Target: polymerase nucleotidyl transferase domain-containing protein, from Bacteria: MKRDEVLAIVAKHQGELQAMGVKSLALFGSVARDEAKPDSDVDFLVEFDDRPIGLFDVSRVRLYLEDVLGCSVDMGSPDSLKPYLRDRVLKEAICAF
Starting binder, a minibinder of 76 residues: SAEARRRFLAAILEEIYRQIAPSLSEEESREFLALLRLLREGRADEATERRFDELIRRAFGSERVQRRVIFALLNQ

This is the structural model for those sequences.
């Protein structure tokens, strides 16, 4: 998918994502660079609200994004990024909300 | 699909169990495995999900550590 198409869809669904506990969502990776191939995953950095968030909450958000985008989604947080990738990912990340 | 989601989550929870089992009491271990059986059978409800998260959070000792493990496993 194109970068701007992904951002538009995510913005349209912001209310549902926030209801599931998503505080912010940023796009990175090949889609953020407009270099995605047809089978590329869409990569997001996610931050959740301060309330307790567990495996099932993260899984629910991932599934919702896959449904609305119609393609595979990878999710991470700044803390879960490997150190050698963190600087590059954070520099290219584009806030969706 | 709901069944595919259940299998994926069960596999992640099995890996989490392997990491936290040394920190669980015998009773807590039996409880975790019973909850996992409910999940595999499609019988996990919201209370089951909260109890999983509670056991995991206590075993790791912080919500930050729990979140790091969750994201690491989801990206594998």
């Amino acid at each position: 998918m194109k970068r701007d198409e992904v951002l538009a869809i995510v913005a349209k669904h912001q209310g549902e994502l926030q209801a599931m506990g998503v505080k912010s969502l940023a796009l990175f990776g090949s889609v953020a660079r407009d270099e995605a191939k047809p089978d590329s995953d869409v990569d997001f950095l996610v931050e959740f609200d301060d309330r307790p968030i567990g495996l099932f909450d993260v899984s629910r958000v991932r599934l919702y994004l896959e449904d609305v985008l119609g393609c595979s989604v990878d999710m991470g947080s700044p803390d879960s990024l490997k150190p050698y990738l963190r600087d590059r990912v954070l520099k290219e990340a584009i806030c969706a909300f | 699909s709901a069944e595919a989601r259940r299998r994926f989550l069960a596999a992640i929870l099995e890996e989490i169990y392997r990491q936290i089992a040394p920190s669980l009491s015998e009773e807590e271990s039996r409880e975790f495995l019973a909850l996992l059986r409910l999940l595999r059978e499609g019988r996990a409800d919201e209370a089951t999900e909260r109890r999983f998260d509670e056991l995991i959070r206590r075993a790791f000792g912080s919500e930050r550590v729990q979140r790091r493990v969750i994201f690491a496993l989801l990206n594998q």

Every structure and every outcome described here was computed; none of it was measured in an experiment.

## Step 1: F52V and R64A

What happens if two binder side chains are trimmed at once, F52V in helix 3 and R64A in helix 4? Computed binding shows no real change, so the parent sequence stays as it is. Binder F52 lies against target F56, and the smaller V52 still does. R64 forms a salt bridge with target D79, which A64 cannot make. Binder L39 picks up contact with F56 while L13 loses it. Perhaps these small shifts offset one another, but the pair was tried together, so neither mutation can be judged alone.

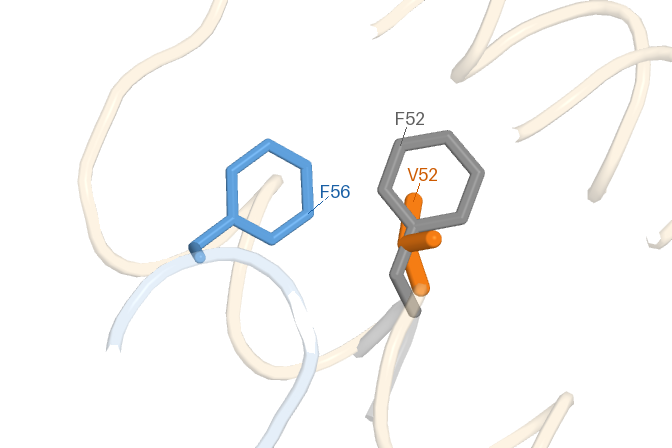
Close-up of F52V beside target F56, with the old side chain in gray, the new one in orange and the target in blue. Throughout, dashed lines are the polar contacts of just the one model drawn; the text follows the consensus of the predictions, so the two can differ.

## Step 2: E63Y

Helix 4 of the binder carries a glutamate at position 63. Does a large aromatic ring do more there, as in E63Y? The mutant is expected to bind about as well as the parent sequence, which is kept. E63 touches target P52, and Y63 touches the same proline. A ring can suit a proline surface, but here the contact partner is unchanged, which may be why the prediction hardly moves.

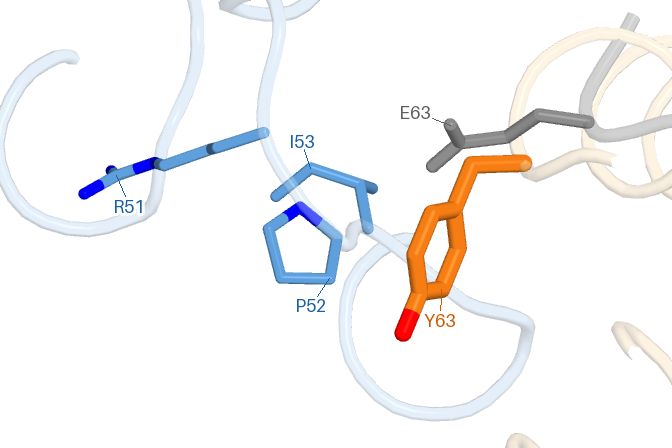
Close-up of E63Y near target residues R51, P52 and I53.

## Step 3: L39I and L74E

Now a subtle swap in helix 2, L39I, is paired with a drastic one near the end of helix 4, L74E. How does the pair fare? It is expected to be a weaker binder, and the parent sequence carries on. In the parent, L74 rests on target L55 and V58, and its backbone hydrogen-bonds to R62; L39 has no lasting contact with the target. The model cannot place the double mutant with confidence, so its new contacts are unknown. A charged side chain among greasy target residues is a likely cause, though the pairing leaves that unproven.

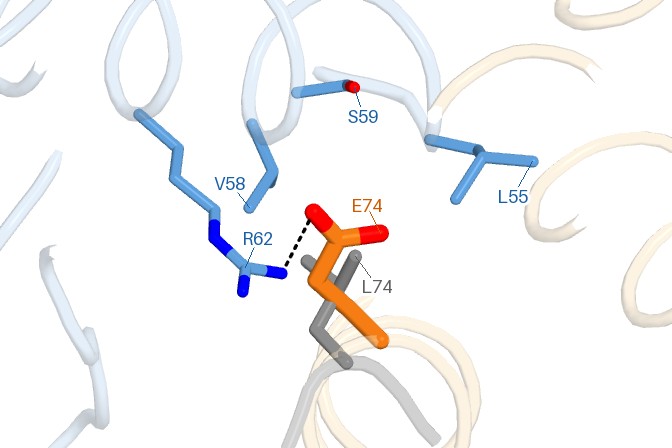
Close-up of L74E near target residues L55, V58, S59 and R62.

## Step 4: F8Y

What does one added hydroxyl do in helix 1, where F8Y turns a phenylalanine into a tyrosine? Computed binding stays level, and the mutation is not carried forward. F8 only grazes target R62, whereas Y8 hydrogen-bonds to it. Binder N75 also gains contact with target D74. The extra polar contact evidently brings no predicted benefit, and the contacts do not say why.

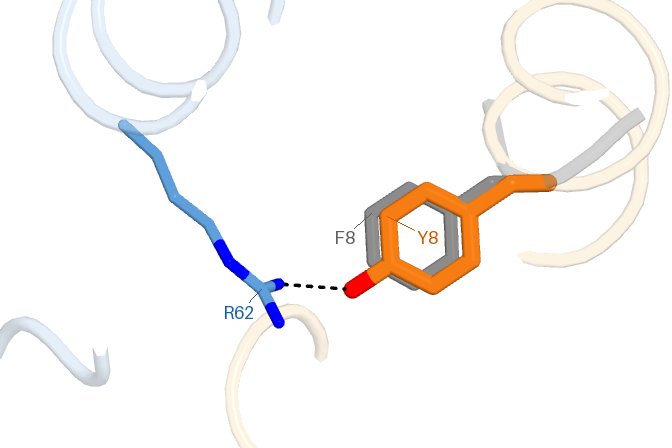
Close-up of F8Y beside target R62.

## Step 5: R5H

Could a shorter, ring-shaped side chain replace the long arginine near the start of helix 1, as R5H proposes? Computed binding goes up, and H5 joins the parent sequence. R5 hydrogen-bonds to target S59. H5 keeps that bond and also lies against target L63, while binder N75 gains contact with D74. Histidine can offer both a polar group and a flat ring, which plausibly suits a serine with a leucine nearby.

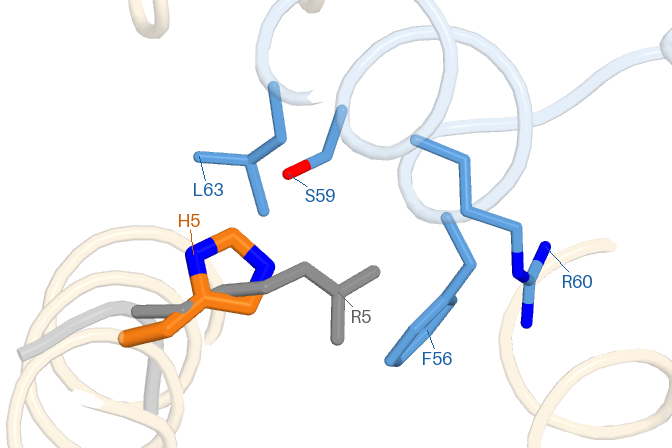
Close-up of R5H near target residues F56, S59, R60 and L63.

## Step 6: H5F, F52L, R64Y and R67Y

If one aromatic ring is useful, are more of them better? This step combines H5F in helix 1, F52L in helix 3, and R64Y and R67Y in helix 4. The predicted outcome is level with the parent sequence, which remains in place. F5 lies against target S59, R60 and L63 but gives up the hydrogen bond to S59. L52 still meets F56. Y64 loses the salt bridge to D79, and Y67 trades a hydrogen bond to the backbone of D49 for contact with I53. Polar contacts are exchanged for nonpolar ones, possibly with little net effect; the bundle hides what each mutation does.

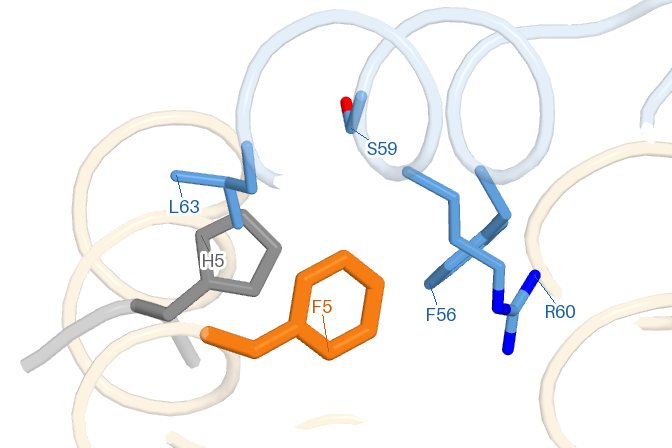
Close-up of H5F near target residues F56, S59, R60 and L63.

## Step 7: F8D and F71N

What if two binder phenylalanines become small and polar, F8D in helix 1 and F71N in helix 4? This double mutant is expected to be a weaker binder, so the parent sequence is unchanged. F71 sits in a pocket lined by target V46, F48, V58, M75, G76 and S77; N71 merely brushes S77 and S80. F8 had only slight contact with R62, and D8 has none that lasts. The emptied pocket is the likelier reason, since far more contact disappears there, but the two mutations were not separated.

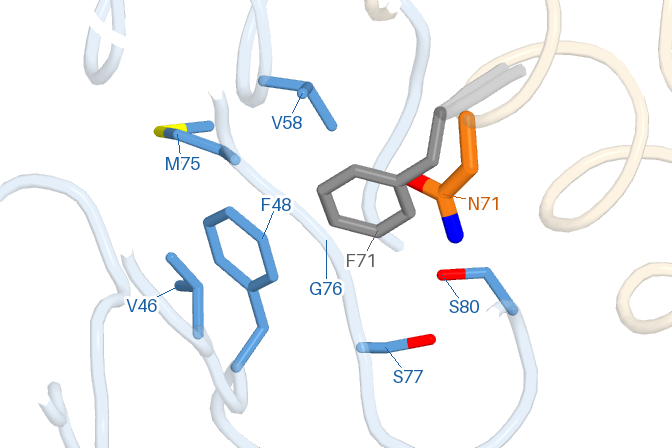
Close-up of F71N near target residues V46, F48, V58, M75, G76, S77 and S80.

## Step 8: R64M

Does position 64 in helix 4 need its positive charge? R64M replaces the arginine with a long, uncharged side chain. Computed binding is essentially unchanged, and the parent sequence keeps R64. The arginine's salt bridge with target D79 is gone, yet M64 still lies against that residue. The charge pair may therefore add little to the prediction, perhaps because it sits where water can compete for it.

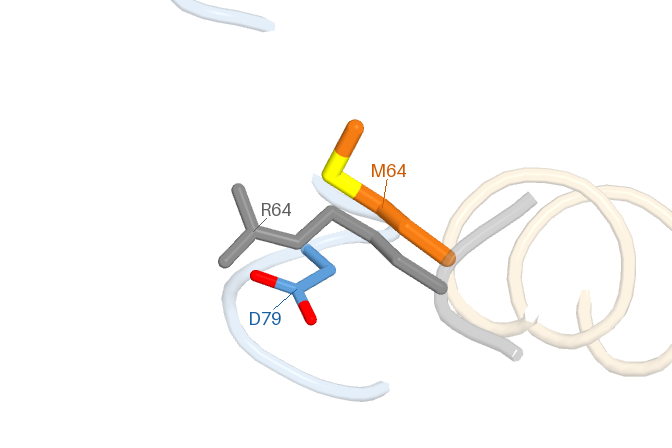
Close-up of R64M beside target D79.

## Step 9: L39Y and F71Y

Two tyrosines arrive together: L39Y in helix 2 and F71Y in helix 4. Is that an advantage? The pair is expected to be a stronger binder, and both mutations enter the parent sequence. L39 hardly reached target F56, while Y39 lies against it. Y71 keeps its hold on V58, M75 and G76 and reaches S80, though it gives up V46, F48 and S77. Elsewhere, binder L9 moves from L55 to S59, and R67 loses its bond to the backbone of D49. Ring-to-ring contact at F56 may help, but the credit cannot be divided between the two.

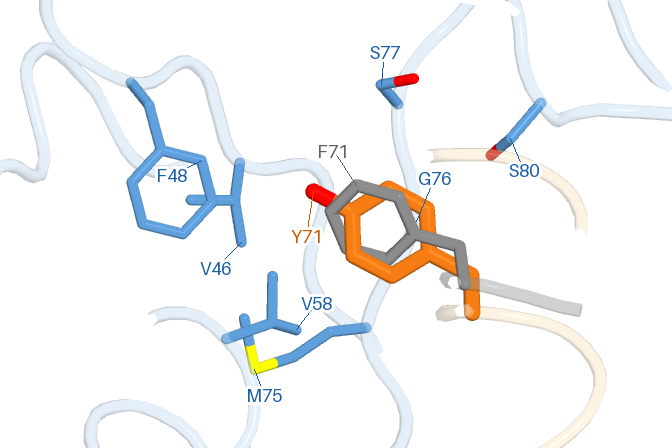
Close-up of F71Y near target residues V46, F48, V58, M75, G76, S77 and S80.

## Step 10: L74F

Position 74 in helix 4 holds a leucine. Would a bigger nonpolar side chain, L74F, fill the space better? Computed binding goes down, and L74 stays. The leucine touches target L55, V58 and S59; F74 touches all of these and R62 as well. More contact does not mean a better prediction here. The ring may simply be too bulky for the spot, although the contacts alone do not show it.

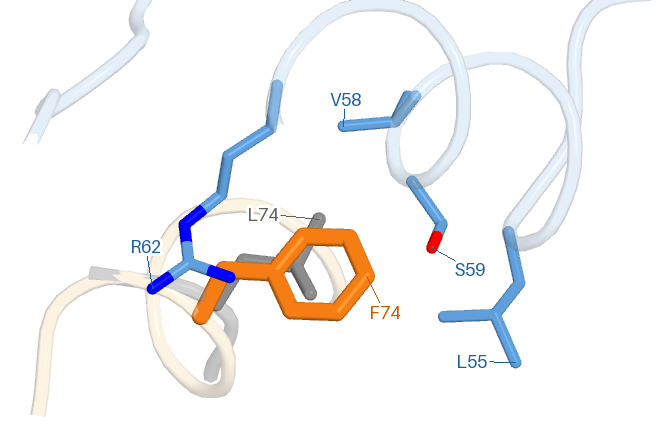
Close-up of L74F near target residues L55, V58, S59 and R62.

## Step 11: I12A, D53A, Y71H and N75Q

How much change can the interface take at once? Here I12A in helix 1, D53A in helix 3, Y71H in helix 4 and N75Q in the final loop are combined. The result is expected to be a far weaker binder, and none of the four is kept. In the parent sequence, I12 meets target L55, D53 hydrogen-bonds to the backbone of L55, Y71 fills its pocket, and N75 bonds to the backbone of M75. The model has no trustworthy placement for the mutant. Losing nonpolar bulk and hydrogen bonds together could explain the drop, but no single mutation can be blamed.

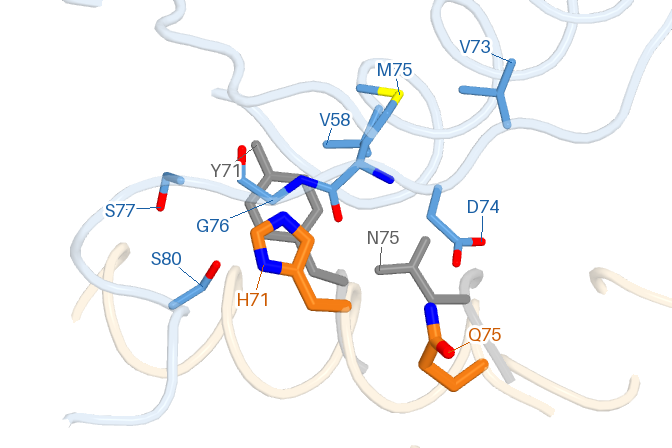
Close-up of Y71H and N75Q, laid onto the earlier design's pose, near target residues V58, V73, D74, M75, G76, S77 and S80.

## Step 12: L9Y

Tyrosine can make both nonpolar and polar contacts. Does it suit position 9 in helix 1, as L9Y? The mutant is expected to be a weaker binder, and the parent sequence keeps L9. That leucine lies against target F56 and S59. Y9 hydrogen-bonds to S59 but no longer meets F56, and binder H5 loses its own bond to S59. Binder Q66 gains a bond to the backbone of I53. Losing the nonpolar contact with F56 is a reasonable explanation.

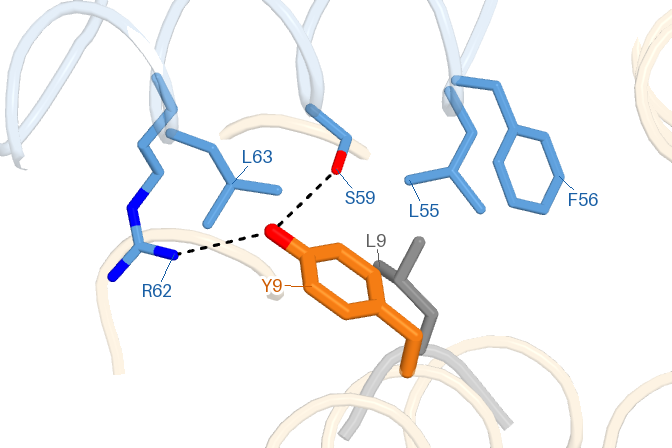
Close-up of L9Y near target residues L55, F56, S59, R62 and L63.

## Step 13: F52L and R67H

Can two smaller side chains, F52L in helix 3 and R67H in helix 4, serve as well as the larger ones they replace? Computed binding goes up, and both are carried forward. L52 still lies against target F56, as F52 did. R67 rested on I53; H67 instead hydrogen-bonds to the backbone of that residue. Binder D53 also gains contact with L55 and F56 and a bond to the backbone of F56. Those added contacts may matter most, but which mutation brings them is not known.

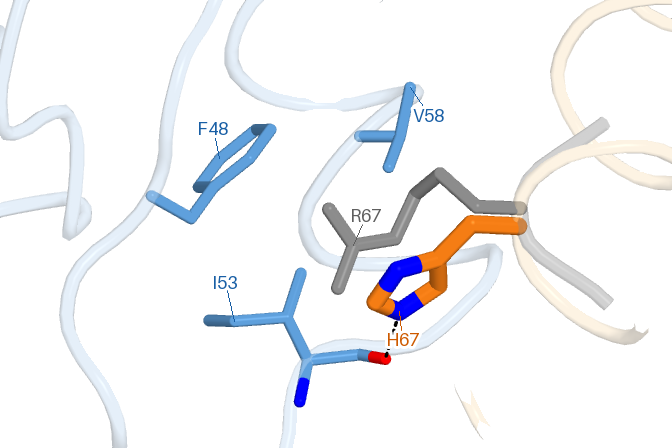
Close-up of R67H near target residues F48, I53 and V58.

## Step 14: E49Y

In helix 3, E49 faces both an aromatic and a positively charged target residue. What does E49Y do? It is expected to be a weaker binder, and the parent sequence is retained. E49 rests on target F56 and forms a salt bridge with R60. Y49 keeps F56 but cannot pair with the charge. Binder E46 takes up a salt bridge with R60, yet D53 loses its contact with F56. The negative charge at 49 itself seems to be worth keeping.

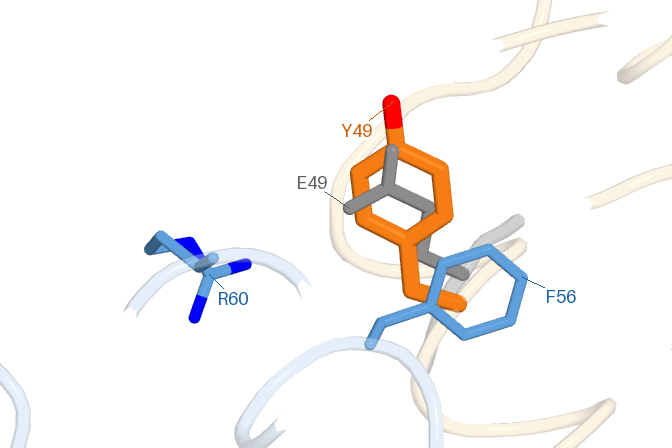
Close-up of E49Y near target residues F56 and R60.

## Step 15: R57A

What if a long, charged side chain at the edge of the interface is cut back almost to nothing, as in R57A in helix 3? Computed binding goes up, and A57 joins the parent sequence. R57 had only a passing touch on target P52, and A57 has no lasting contact at all. Little is lost, then, but the listed contacts do not explain why the prediction improves.

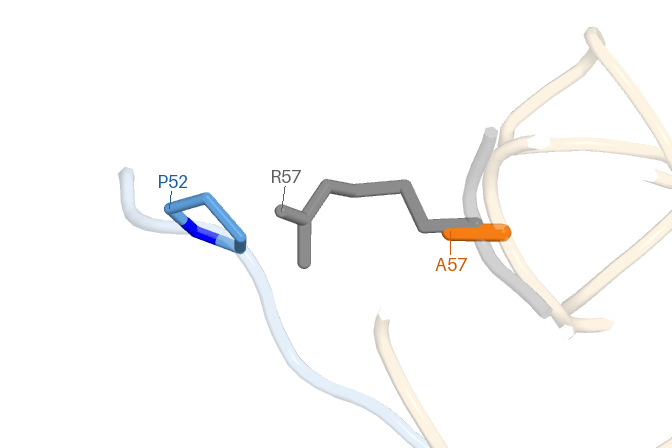
Close-up of R57A beside target P52.

## Step 16: E49W and R64W

Would tryptophan, the largest side chain, do well at two charged positions, with E49W in helix 3 and R64W in helix 4? The double mutant is expected to be a far weaker binder, and neither change is kept. W49 still covers target F56 but loses the salt bridge with R60. W64 lies against D79, where R64 had hydrogen-bonded to the backbone. Binder D53 also loses L55. The missing charge at 49 probably contributes, in line with E49Y, though the share due to R64W is unknown.

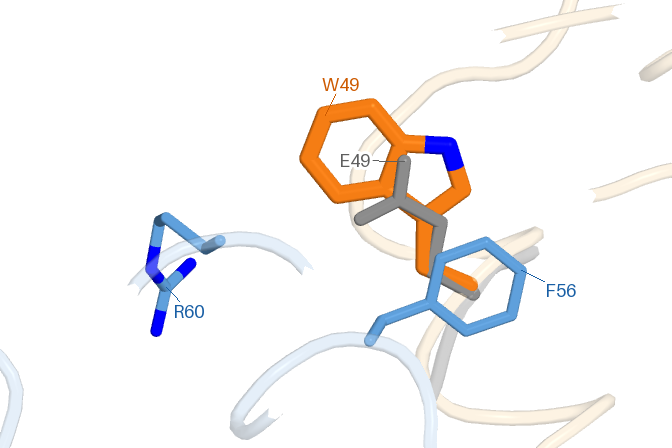
Close-up of E49W near target residues F56 and R60.

## Step 17: H5V, L9N, Y71L and L74Q

Four contact positions change together: H5V and L9N in helix 1, Y71L and L74Q in helix 4. How well does the interface cope? Computed binding goes down by a large margin, and the parent sequence stands. V5 still meets target L63. N9 bonds to S59 and touches L55 but leaves F56. L71 keeps V46, M75 and S77 but not V58, G76 or S80, and Q74 has only fleeting contacts. Binder E63 and R68 gain contacts with P52 and D79, while D53 loses L55 and N75 loses D74. Polar side chains at nonpolar sites are a plausible cause, with no way to rank the four.

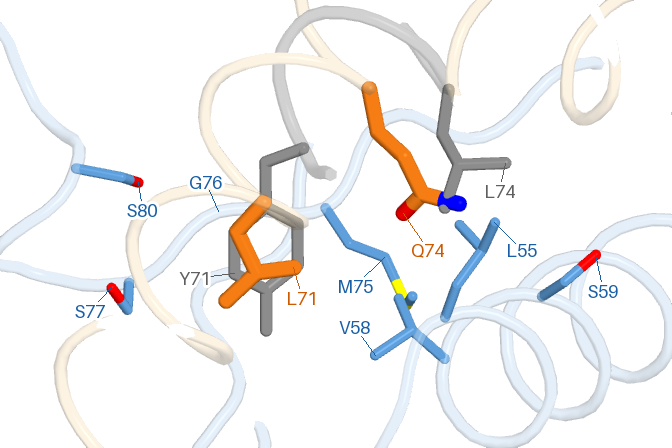
Close-up of Y71L and L74Q near target residues L55, V58, S59, M75, G76, S77 and S80.

## Step 18: E63Y

The surroundings have changed since E63Y was first tried in helix 4. Does the same mutation now behave differently? Computed binding is again about level, and the parent sequence keeps E63. The glutamate just skims target R51, while Y63 hydrogen-bonds to the backbone of I53. As with F8Y, a new hydrogen bond does not by itself lift the prediction.

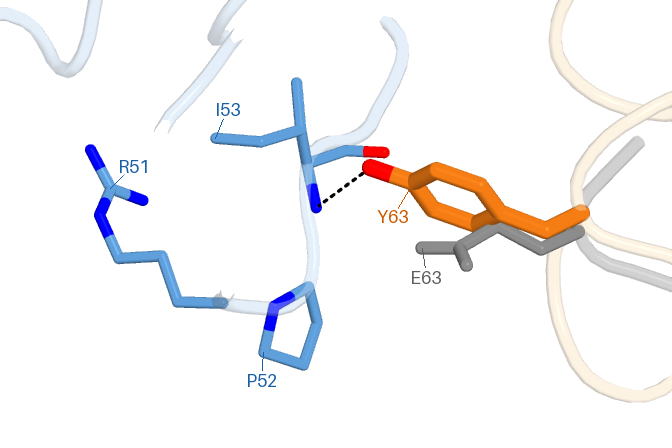
Close-up of E63Y near target residues R51, P52 and I53.

## Step 19: I56M, E63Y, Q66L and H67R

What if Y63 comes with new neighbors: I56M in helix 3, and Q66L and H67R in helix 4? The combination is expected to be a stronger binder, and all four mutations are carried forward. Y63 now lies against target P52 and I53. R67 returns, touching F48, I53 and V58 and bonding to the backbone of I53. M56 and L66 make only slight contact. Binder R68 gains D79, L74 shifts from L55 and V58 to R62, and D53 loses its bond to the backbone of F56. The broader contact from R67 and Y63 may outweigh those losses, but the four were never separated.

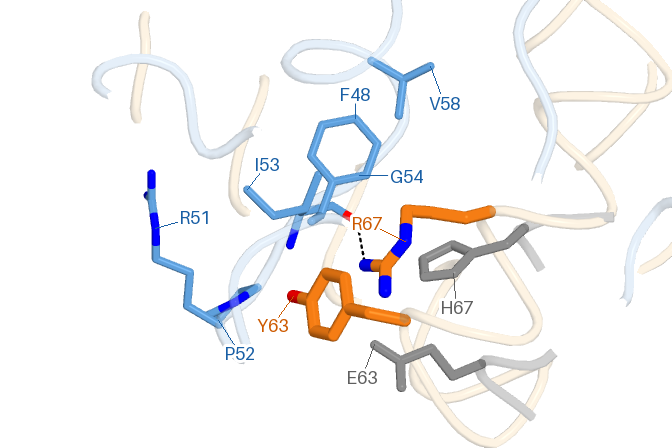
Close-up of H67R and E63Y near target residues F48, R51, P52, I53, G54 and V58.

## The design that results

The last parent sequence is the best of the run, and it is expected to be a far stronger binder than the starting design: SAEAHRRFLAAILEEIYRQIAPSLSEEESREFLALLRLYREGRADEATERRLDELMARAFGSYRVLRRVIYALLNQ

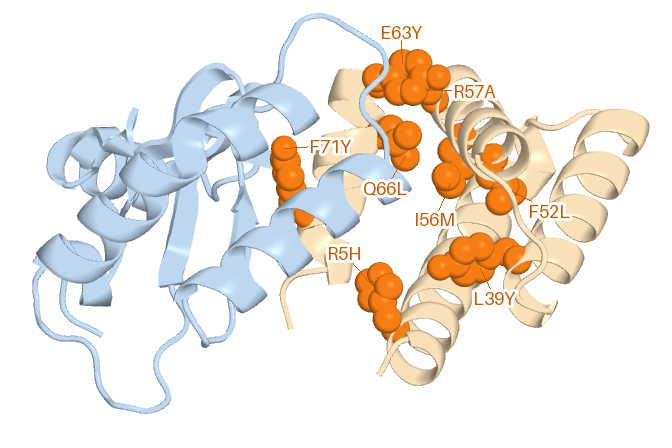
The whole final complex, with the target in pale blue, the binder in pale orange and the side chains that differ from the start as orange spheres.

## What this target wants from a binder

The predictions favor a mostly nonpolar surface around target F56, with polar groups placed at particular points. Leucine is favored at position 9, where tyrosine alone is predicted to weaken binding, and at 74, where phenylalanine alone does the same. Polar replacements at both sites appear only in weaker combinations. Position 52 tolerates either phenylalanine or leucine.

Position 71 calls for a large aromatic side chain to fill the pocket near V58, M75 and G76. Phenylalanine and tyrosine both serve there, while asparagine, histidine and leucine occur only in weaker combinations. Tyrosine at 39 can reach F56, though its benefit was never isolated from that of Y71.

Among charged and polar positions, E49 has the clearest case: it sits beside R60, and an aromatic replacement costs predicted binding even while contact with F56 remains. Histidine at 5 is favored over arginine. D53 and N75 bond to the target's backbone and look worth keeping, but they were changed only as part of a larger set.

Other positions are more forgiving. R64 can lose its charge with little predicted effect, although tryptophan there belongs to a much weaker pair. Position 67 accepts arginine or histidine, and tyrosine at 63 helps only in company. Alanine at 57 is favored over arginine.

What to avoid, then, is polar side chains at the nonpolar sites, extra bulk at 74, and the loss of negative charge at 49. Nor should a new contact or hydrogen bond be taken as proof of gain: F8Y and L74F both add one without any predicted improvement.